Substitutions in a nanobody against a Phycisphaerae peptidyl-prolyl isomerase

Our target is a peptidyl-prolyl cis-trans isomerase from Phycisphaerae: METAVAYPQAIIETDKGTITVELWDDVAPNHVKNMLDLGAKGFYDGLGFHRILDNFVIQGGCPNTKEGANGMPGTGGPGYNVNAEFNDKQHEEGVLSMARSADPNSAGSQFFICLSRGGCQHLDGEYTAFGKVIDGMDVVEAIAGVKKDGNGFPEGEMPRMTGGIKAVETA

The starting nanobody, numbered sequentially along its chain, is: QVQLVESGGGLVQAGGSLRLSCAASGISLRDYDMAWYRQDPGKQRALVARIFVGGSTYYDDSVKGRFTISRDNAKNTVHLQMNSLKPEDTAVYYCNAWFIFMSEAYWGQGTQVTVSS

Computed backbone of the complex, before any changes:
Amino acid sequence: METAVAYPQAIIETDKGTITVELWDDVAPNHVKNMLDLGAKGFYDGLGFHRILDNFVIQGGCPNTKEGANGMPGTGGPGYNVNAEFNDKQHEEGVLSMARSADPNSAGSQFFICLSRGGCQHLDGEYTAFGKVIDGMDVVEAIAGVKKDGNGFPEGEMPRMTGGIKAVETA
Amino acid sequence: QVQLVESGGGLVQAGGSLRLSCAASGISLRDYDMAWYRQDPGKQRALVARIFVGGSTYYDDSVKGRFTISRDNAKNTVHLQMNSLKPEDTAVYYCNAWFIFMSEAYWGQGTQVTVSS
């Protein structure tokens, strides 16, 4: 077994269960710091997975998904951008990667989790992969299984990060 | 300099078929959800069919079983095969590209479909 530096971990607490992720701070340090900083501030508390695309991704973390928000889901962020940290991690099932506009340096708070390699392989090198699910892929699949409209938005209750995103404390 | 150009519209008898094409330039369609919308006079554009980046599709109930959306990322094109056409399918049809992670969208200029009874 090769010795490797342990990656930081986080818990995404949702209304469908808990997802545990490892975060690749060697290849995407600013994206990892951003997620953990926003999580610690409660930024993700109650935010939803507003766009769910079969055999591709679940996408969430837009502040406009909070109950009572006035903006359109998918248009919001934390008020700043995070520059791309493109790397050679492959977008495999369970990989966390950062949503962005067509500008590579436009990431904010929105992220996605890949549902299949075949659907996501074209994202390699063009989106910042920054982590992966290490437990709770069944929760990811439960989120992906909700009914969606023609735009990929959940038709019923949007799955939500009811407990936000929290760093796993290390000893 | 992004352009979506529709073609393949026209006049057809009820029960006939048309194949709409949408050619894109200035973007690579592999990062876009592609759709066809229709517009009736005085109304807002309505979604007819969508093909997502991952390959799944959505169809409005009124066209299910009659229309098929497809994409060819290598040719940078999207198609709508329209079978068993009805007079109520008469509309201007628009190609739409929606960036997969944000609310950025591009639209074509539209192509008229007219179905005579």

Every structure and binding outcome here is predicted by computation, and none is measured.

We begin with Arg50Leu + Tyr58Trp, which the model suggests leaves affinity far lower than before. In the starting design, our baseline, Arg50 in CDR2 hydrogen-bonds to the target's Asn151 and Gly150 backbone, while Tyr58 rests against Gly150. The variant has no reliable pose. Leucine cannot make those side-chain bonds, but we cannot separate its effect from tryptophan's.

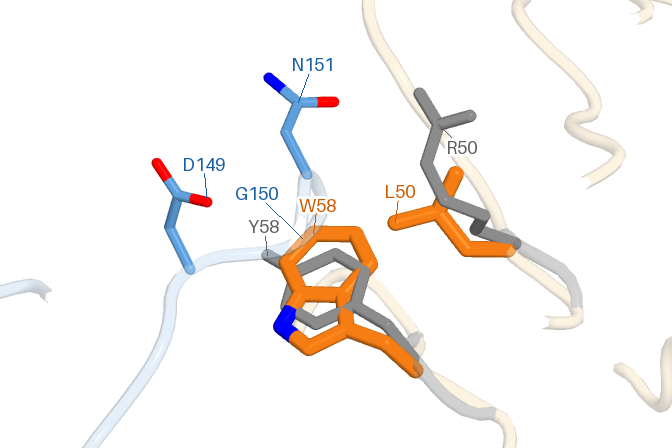
Arg50Leu + Tyr58Trp laid onto the earlier pose near target Asp149, Gly150 and Asn151, with old side chains gray, new ones orange and target residues blue. The close-ups each come from a single predicted structure, whose polar contacts are dashed; the description keeps to bonds found in a majority of the models.

Next, Ser56Phe + Ser103Pro improves predicted engagement. Both serines only graze the target. Now the binder's Phe56, in CDR2, lies against target Asp54 and Asn55, and Pro103, in CDR3, against Met72, Gly74 and Thr75. Either may help by covering more loop surface, and the pair enters the baseline.

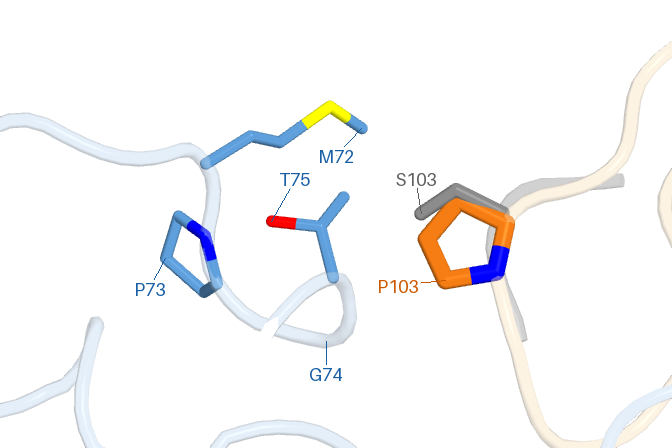
Ser103Pro beside target Met72, Pro73, Gly74 and Thr75.

For Phe56Ile + Phe101Tyr, computed binding is much weaker than the baseline's, and the pose is uncertain. Phe101 in CDR3 normally occupies a largely hydrophobic pocket formed by the target's Phe56, Val57, Gln59, Ala99, Phe112, Leu123 and Tyr127. An added hydroxyl may fit poorly there, though the ring that met Asp54 and Asn55 is also gone.

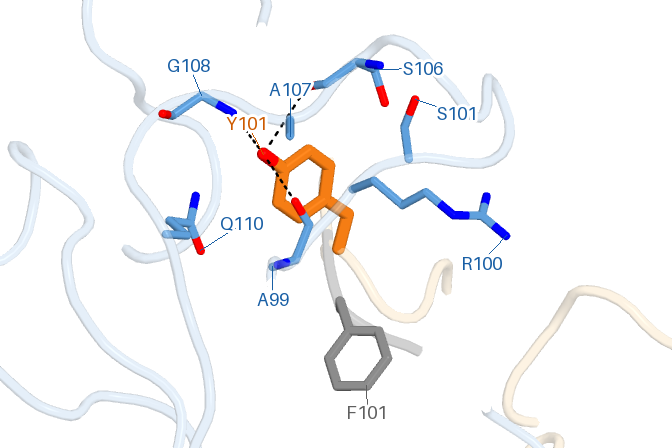
Phe101Tyr with target residues including Ala99, Arg100, Ser101 and Gln110.

The model suggests that Phe52Ile lowers affinity. This CDR2 position trades contact with target Leu53 for target Phe56, and the binder's Arg50 ends up near the target's similarly charged Arg51. Despite fresh contacts elsewhere, the branched side chain seems a poorer fit than the flat ring.

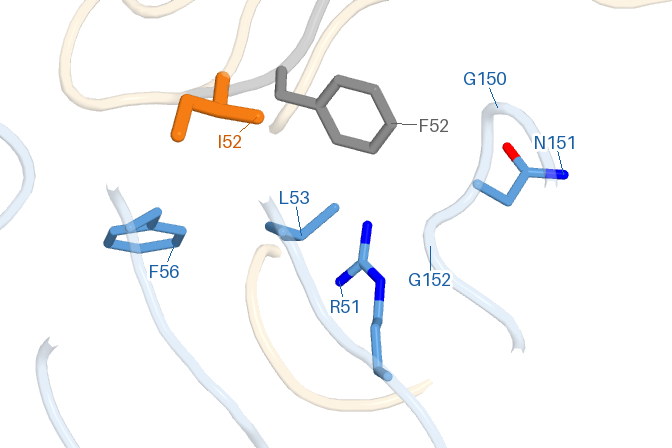
Phe52Ile near target Arg51, Leu53 and Phe56.

With Asp33Thr + Phe101Gln, predicted engagement falls sharply, and no dependable pose emerges. Threonine removes the charge behind CDR1's salt bridge to target Arg51, while glutamine puts a polar group where the ring filled the pocket. Either could be costly.

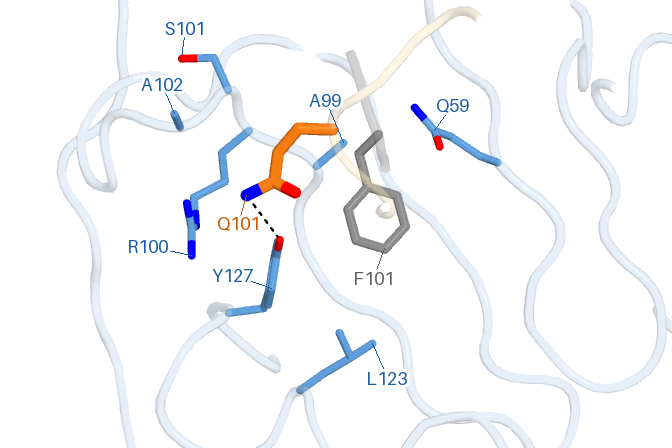
Phe101Gln among target residues including Gln59, Ala99, Leu123 and Tyr127.

Now take Tyr58Arg, whose modelled binding is weaker than the baseline's. Arginine leaves target Gly150 for a salt bridge with Asp54, and the binder's Trp98 loses touch with target Phe153. The new charge pair apparently does not repay the lost packing.

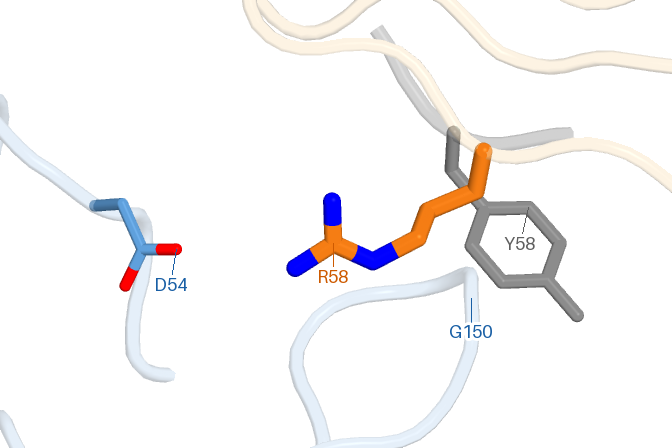
Tyr58Arg with target Asp54 and Gly150.

The model puts affinity for Tyr58Arg + Pro103Leu far below the baseline. This time Arg58 stays against target Gly150 and bonds to the Asp149 backbone. Leu103 only brushes Gly74, where proline met Met72, Gly74 and Thr75. The drop exceeds that for Tyr58Arg alone, suggesting that leucine adds a cost.

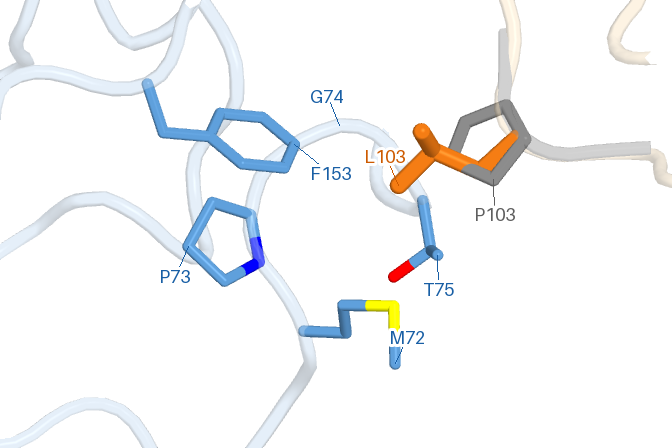
Pro103Leu beside target Met72, Pro73, Gly74, Thr75 and Phe153.

Tyr58Asn + Phe99Met greatly reduces predicted engagement. It removes the ring resting on target Gly150 and the CDR3 ring lying along Ser101 and Ala102. Both flat surfaces may matter, but without a trustworthy pose we cannot say what replaces their contacts.

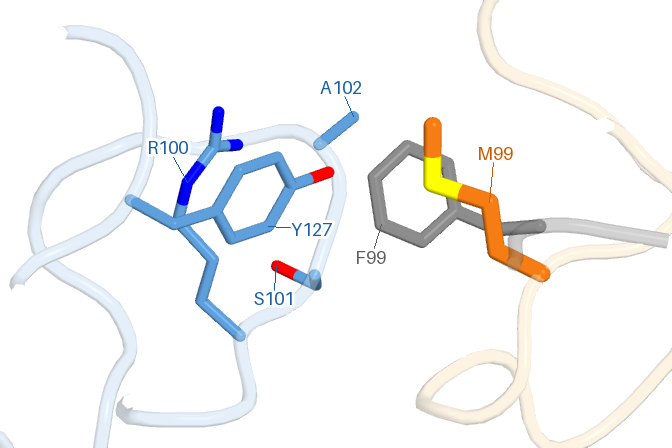
Phe99Met laid onto the earlier pose near target Arg100, Ser101, Ala102 and Tyr127.

In the following round, Trp98Arg + Ile100Glu has much stronger computed binding and becomes the baseline. In CDR3, Glu100 keeps the backbone bond to target Arg51, adds packing with target Phe56 and His122, and hydrogen-bonds to that histidine. Arg98 gives up tryptophan's contacts with Met72 and Phe153 and sits near the positive Arg51, while the binder's Arg50 loses its bond to Gly150. The contacts make glutamate the more plausible contributor, but neither substitution is tested alone.

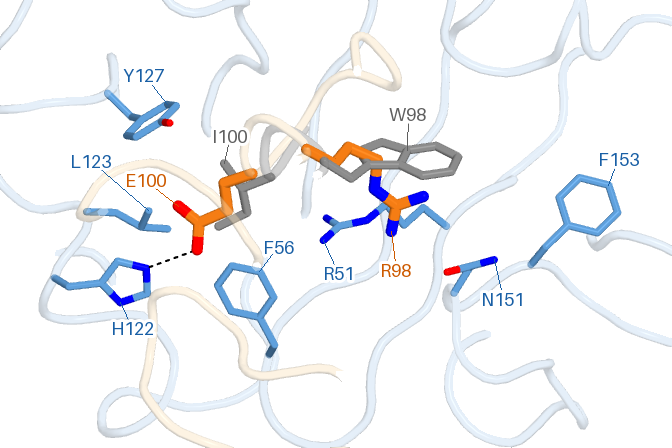
Trp98Arg + Ile100Glu with target residues including Arg51, Phe56, His122 and Phe153.

The model suggests that Pro103Asn leaves affinity lower. Proline here touches target Gly74 and Thr75, whereas asparagine keeps only Thr75. As with leucine, contact shrinks, so proline's compact, rigid ring may be what suits this loop.

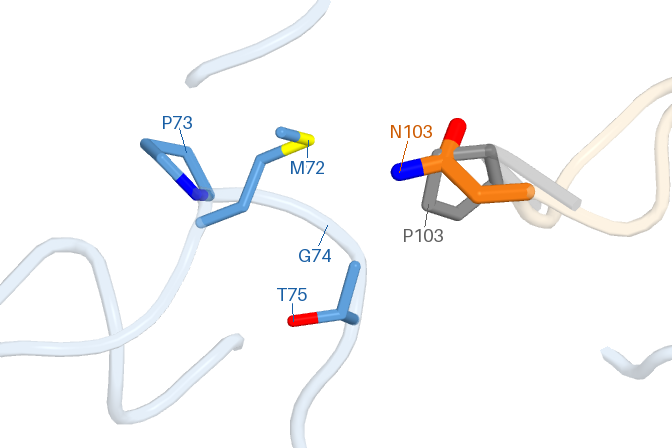
Pro103Asn beside target Met72, Pro73, Gly74 and Thr75.

Under Tyr32Ser + Phe56Tyr, predicted engagement drops steeply. Position 32 in CDR1 loses its faint contact with target Ala102, and the binder's ring at 56 moves from target Phe56 to Asp54. CDR2 also gains contacts with target Asp149 and Gly150, so the contacts do not readily explain a loss this large.

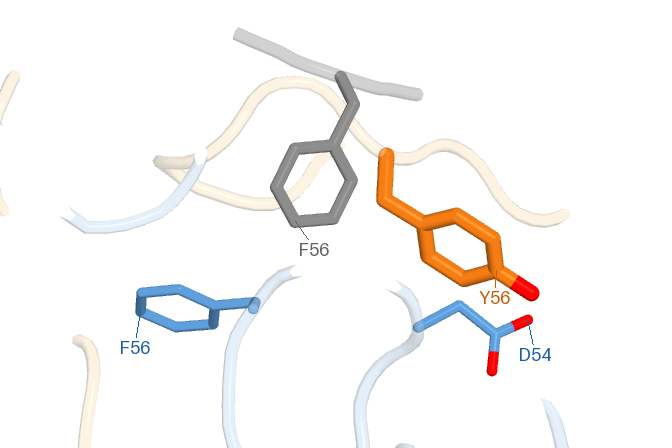
Phe56Tyr with target Asp54 and Phe56.

For Phe99Tyr + Glu100Arg, modelled binding is far weaker than the baseline's. Tyr99 adds hydrogen bonds to the target's Arg100 and Ser101 backbone. The binder's new Arg100 keeps its backbone bond to Arg51 but abandons target Phe56 and His122 for Tyr127, and neighboring Phe101 and Met102 lose contact with target Val57 and Gln110, respectively. Reversing the charge may unsettle CDR3, although tyrosine could share responsibility.

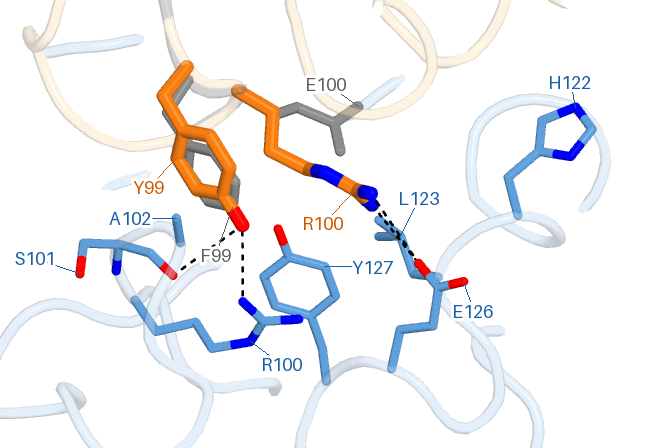
Phe99Tyr + Glu100Arg with target residues including Arg100, Ser101, His122 and Tyr127.

The model suggests that Phe52Leu + Phe99Tyr lowers affinity. Leucine retains target Leu53 and adds Phe56, while tyrosine bonds to target Arg100, Tyr127 and the Ser101 backbone. These added contacts do not account for the decline. It is milder than the previous round's, which hints that Glu100Arg contributed there.

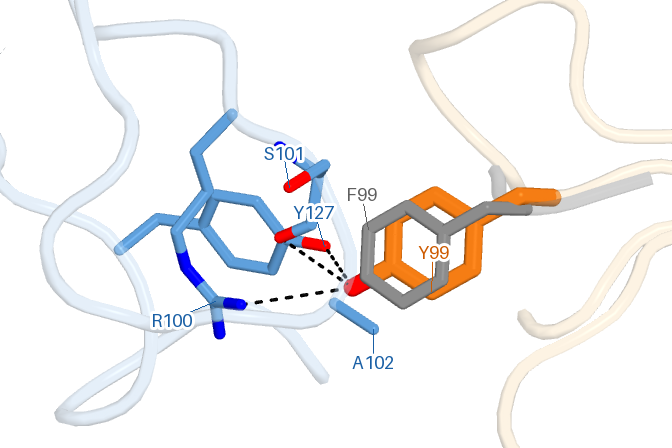
Phe99Tyr beside target Arg100, Ser101, Ala102 and Tyr127.

Arg50Asn improves predicted engagement, and we carry it into the baseline. Arginine was bonding only to target Asn151. Asparagine keeps that bond and restores the one to the Gly150 backbone, and the binder's framework Tyr37 now bonds to Asn151 too. A short, neutral amide probably lets this loop settle more closely against the binder.

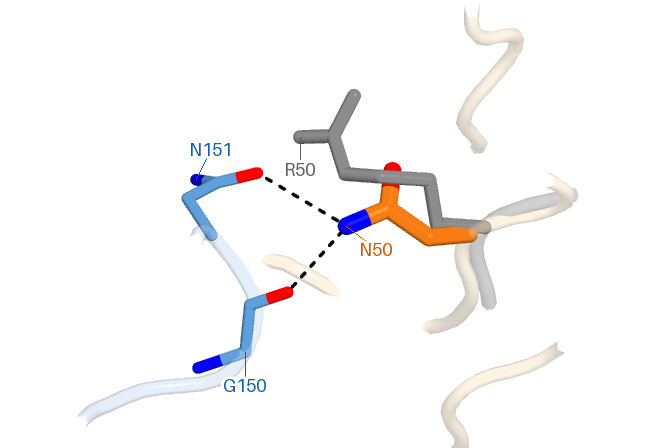
Arg50Asn with target Gly150 and Asn151.

With Tyr32His + Asp33Asn, computed binding is weaker than the baseline's. His32 loses the light touch on target Ala102, and Asn33 only skims Arg51 where aspartate formed a salt bridge. The binder's Met102 also loses target Gln110. Since asparagine is close to aspartate in shape, the missing charge is a likely factor.

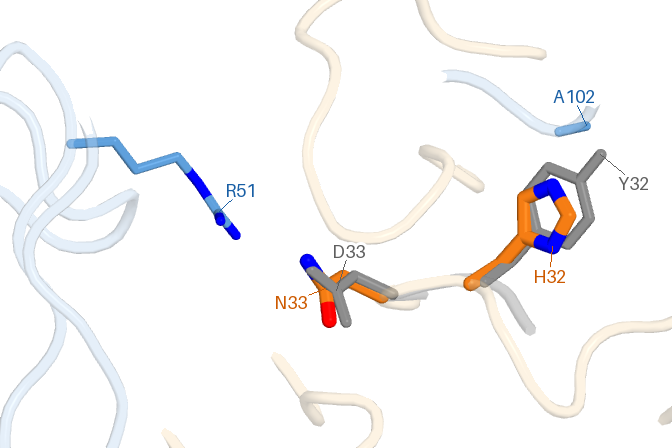
Tyr32His + Asp33Asn with target Arg51 and Ala102.

The model suggests that Asp33Gly + Phe52Met leaves affinity far lower. Glycine makes no lasting contact, so the salt bridge to target Arg51 disappears. Methionine reaches target Leu53 and Phe56, much as leucine did. The loss fits the earlier results at both positions, without telling us which matters more.

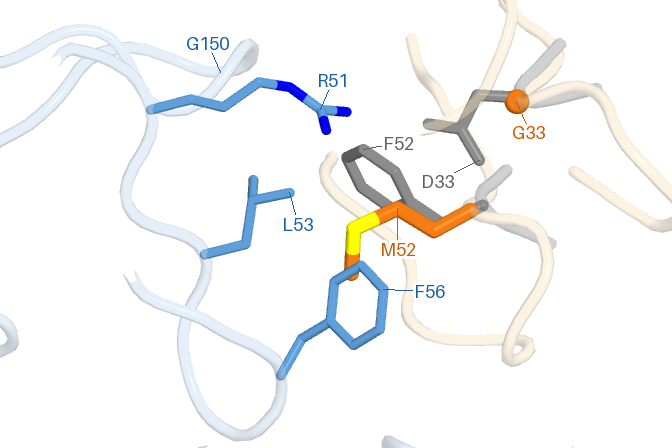
Asp33Gly + Phe52Met near target Arg51, Leu53, Phe56 and Gly150.

The best design therefore carries Arg50Asn + Ser56Phe + Trp98Arg + Ile100Glu + Ser103Pro. Its modelled interface is confident, and its predicted binding is far stronger than the starting nanobody's. Its sequence is: QVQLVESGGGLVQAGGSLRLSCAASGISLRDYDMAWYRQDPGKQRALVANIFVGGFTYYDDSVKGRFTISRDNAKNTVHLQMNSLKPEDTAVYYCNARFEFMPEAYWGQGTQVTVSS

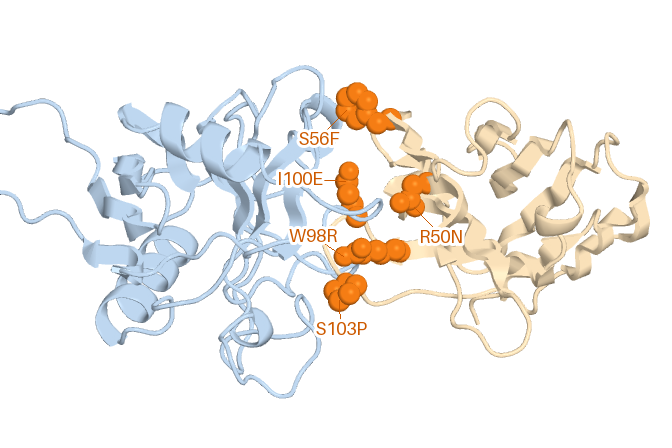
The final complex, with the target pale blue, the binder pale orange and side chains that differ from the start as orange spheres.

So what does this target want? In CDR3, the predictions favor Phe101 in the hydrophobic pocket, with Glu100 beside it bonding to target His122. They favor Phe99 along the target's Arg100 to Ala102, a stretch Met102 also touches, and Pro103 against the Gly74 and Thr75 loop. Arg98 is retained, but its own value is unresolved.

In CDR1, they favor a negative charge at 33 facing target Arg51, while Arg30 pairs with target Glu126 in a salt bridge that goes untested. In CDR2, they favor a short hydrogen-bonding side chain at 50 for the target's Gly150 and Asn151, and aromatic rings in the form of Phe52, Phe56 and Tyr58.

They disfavor isoleucine at 52, arginine at 58 and replacing Pro103. On evidence from paired substitutions only, they also argue against polar groups at 101, a positive charge at 100 and neutralizing Asp33. Extra hydrogen bonds or salt bridges are no guarantee of better predicted binding, especially when existing packing is lost along the way.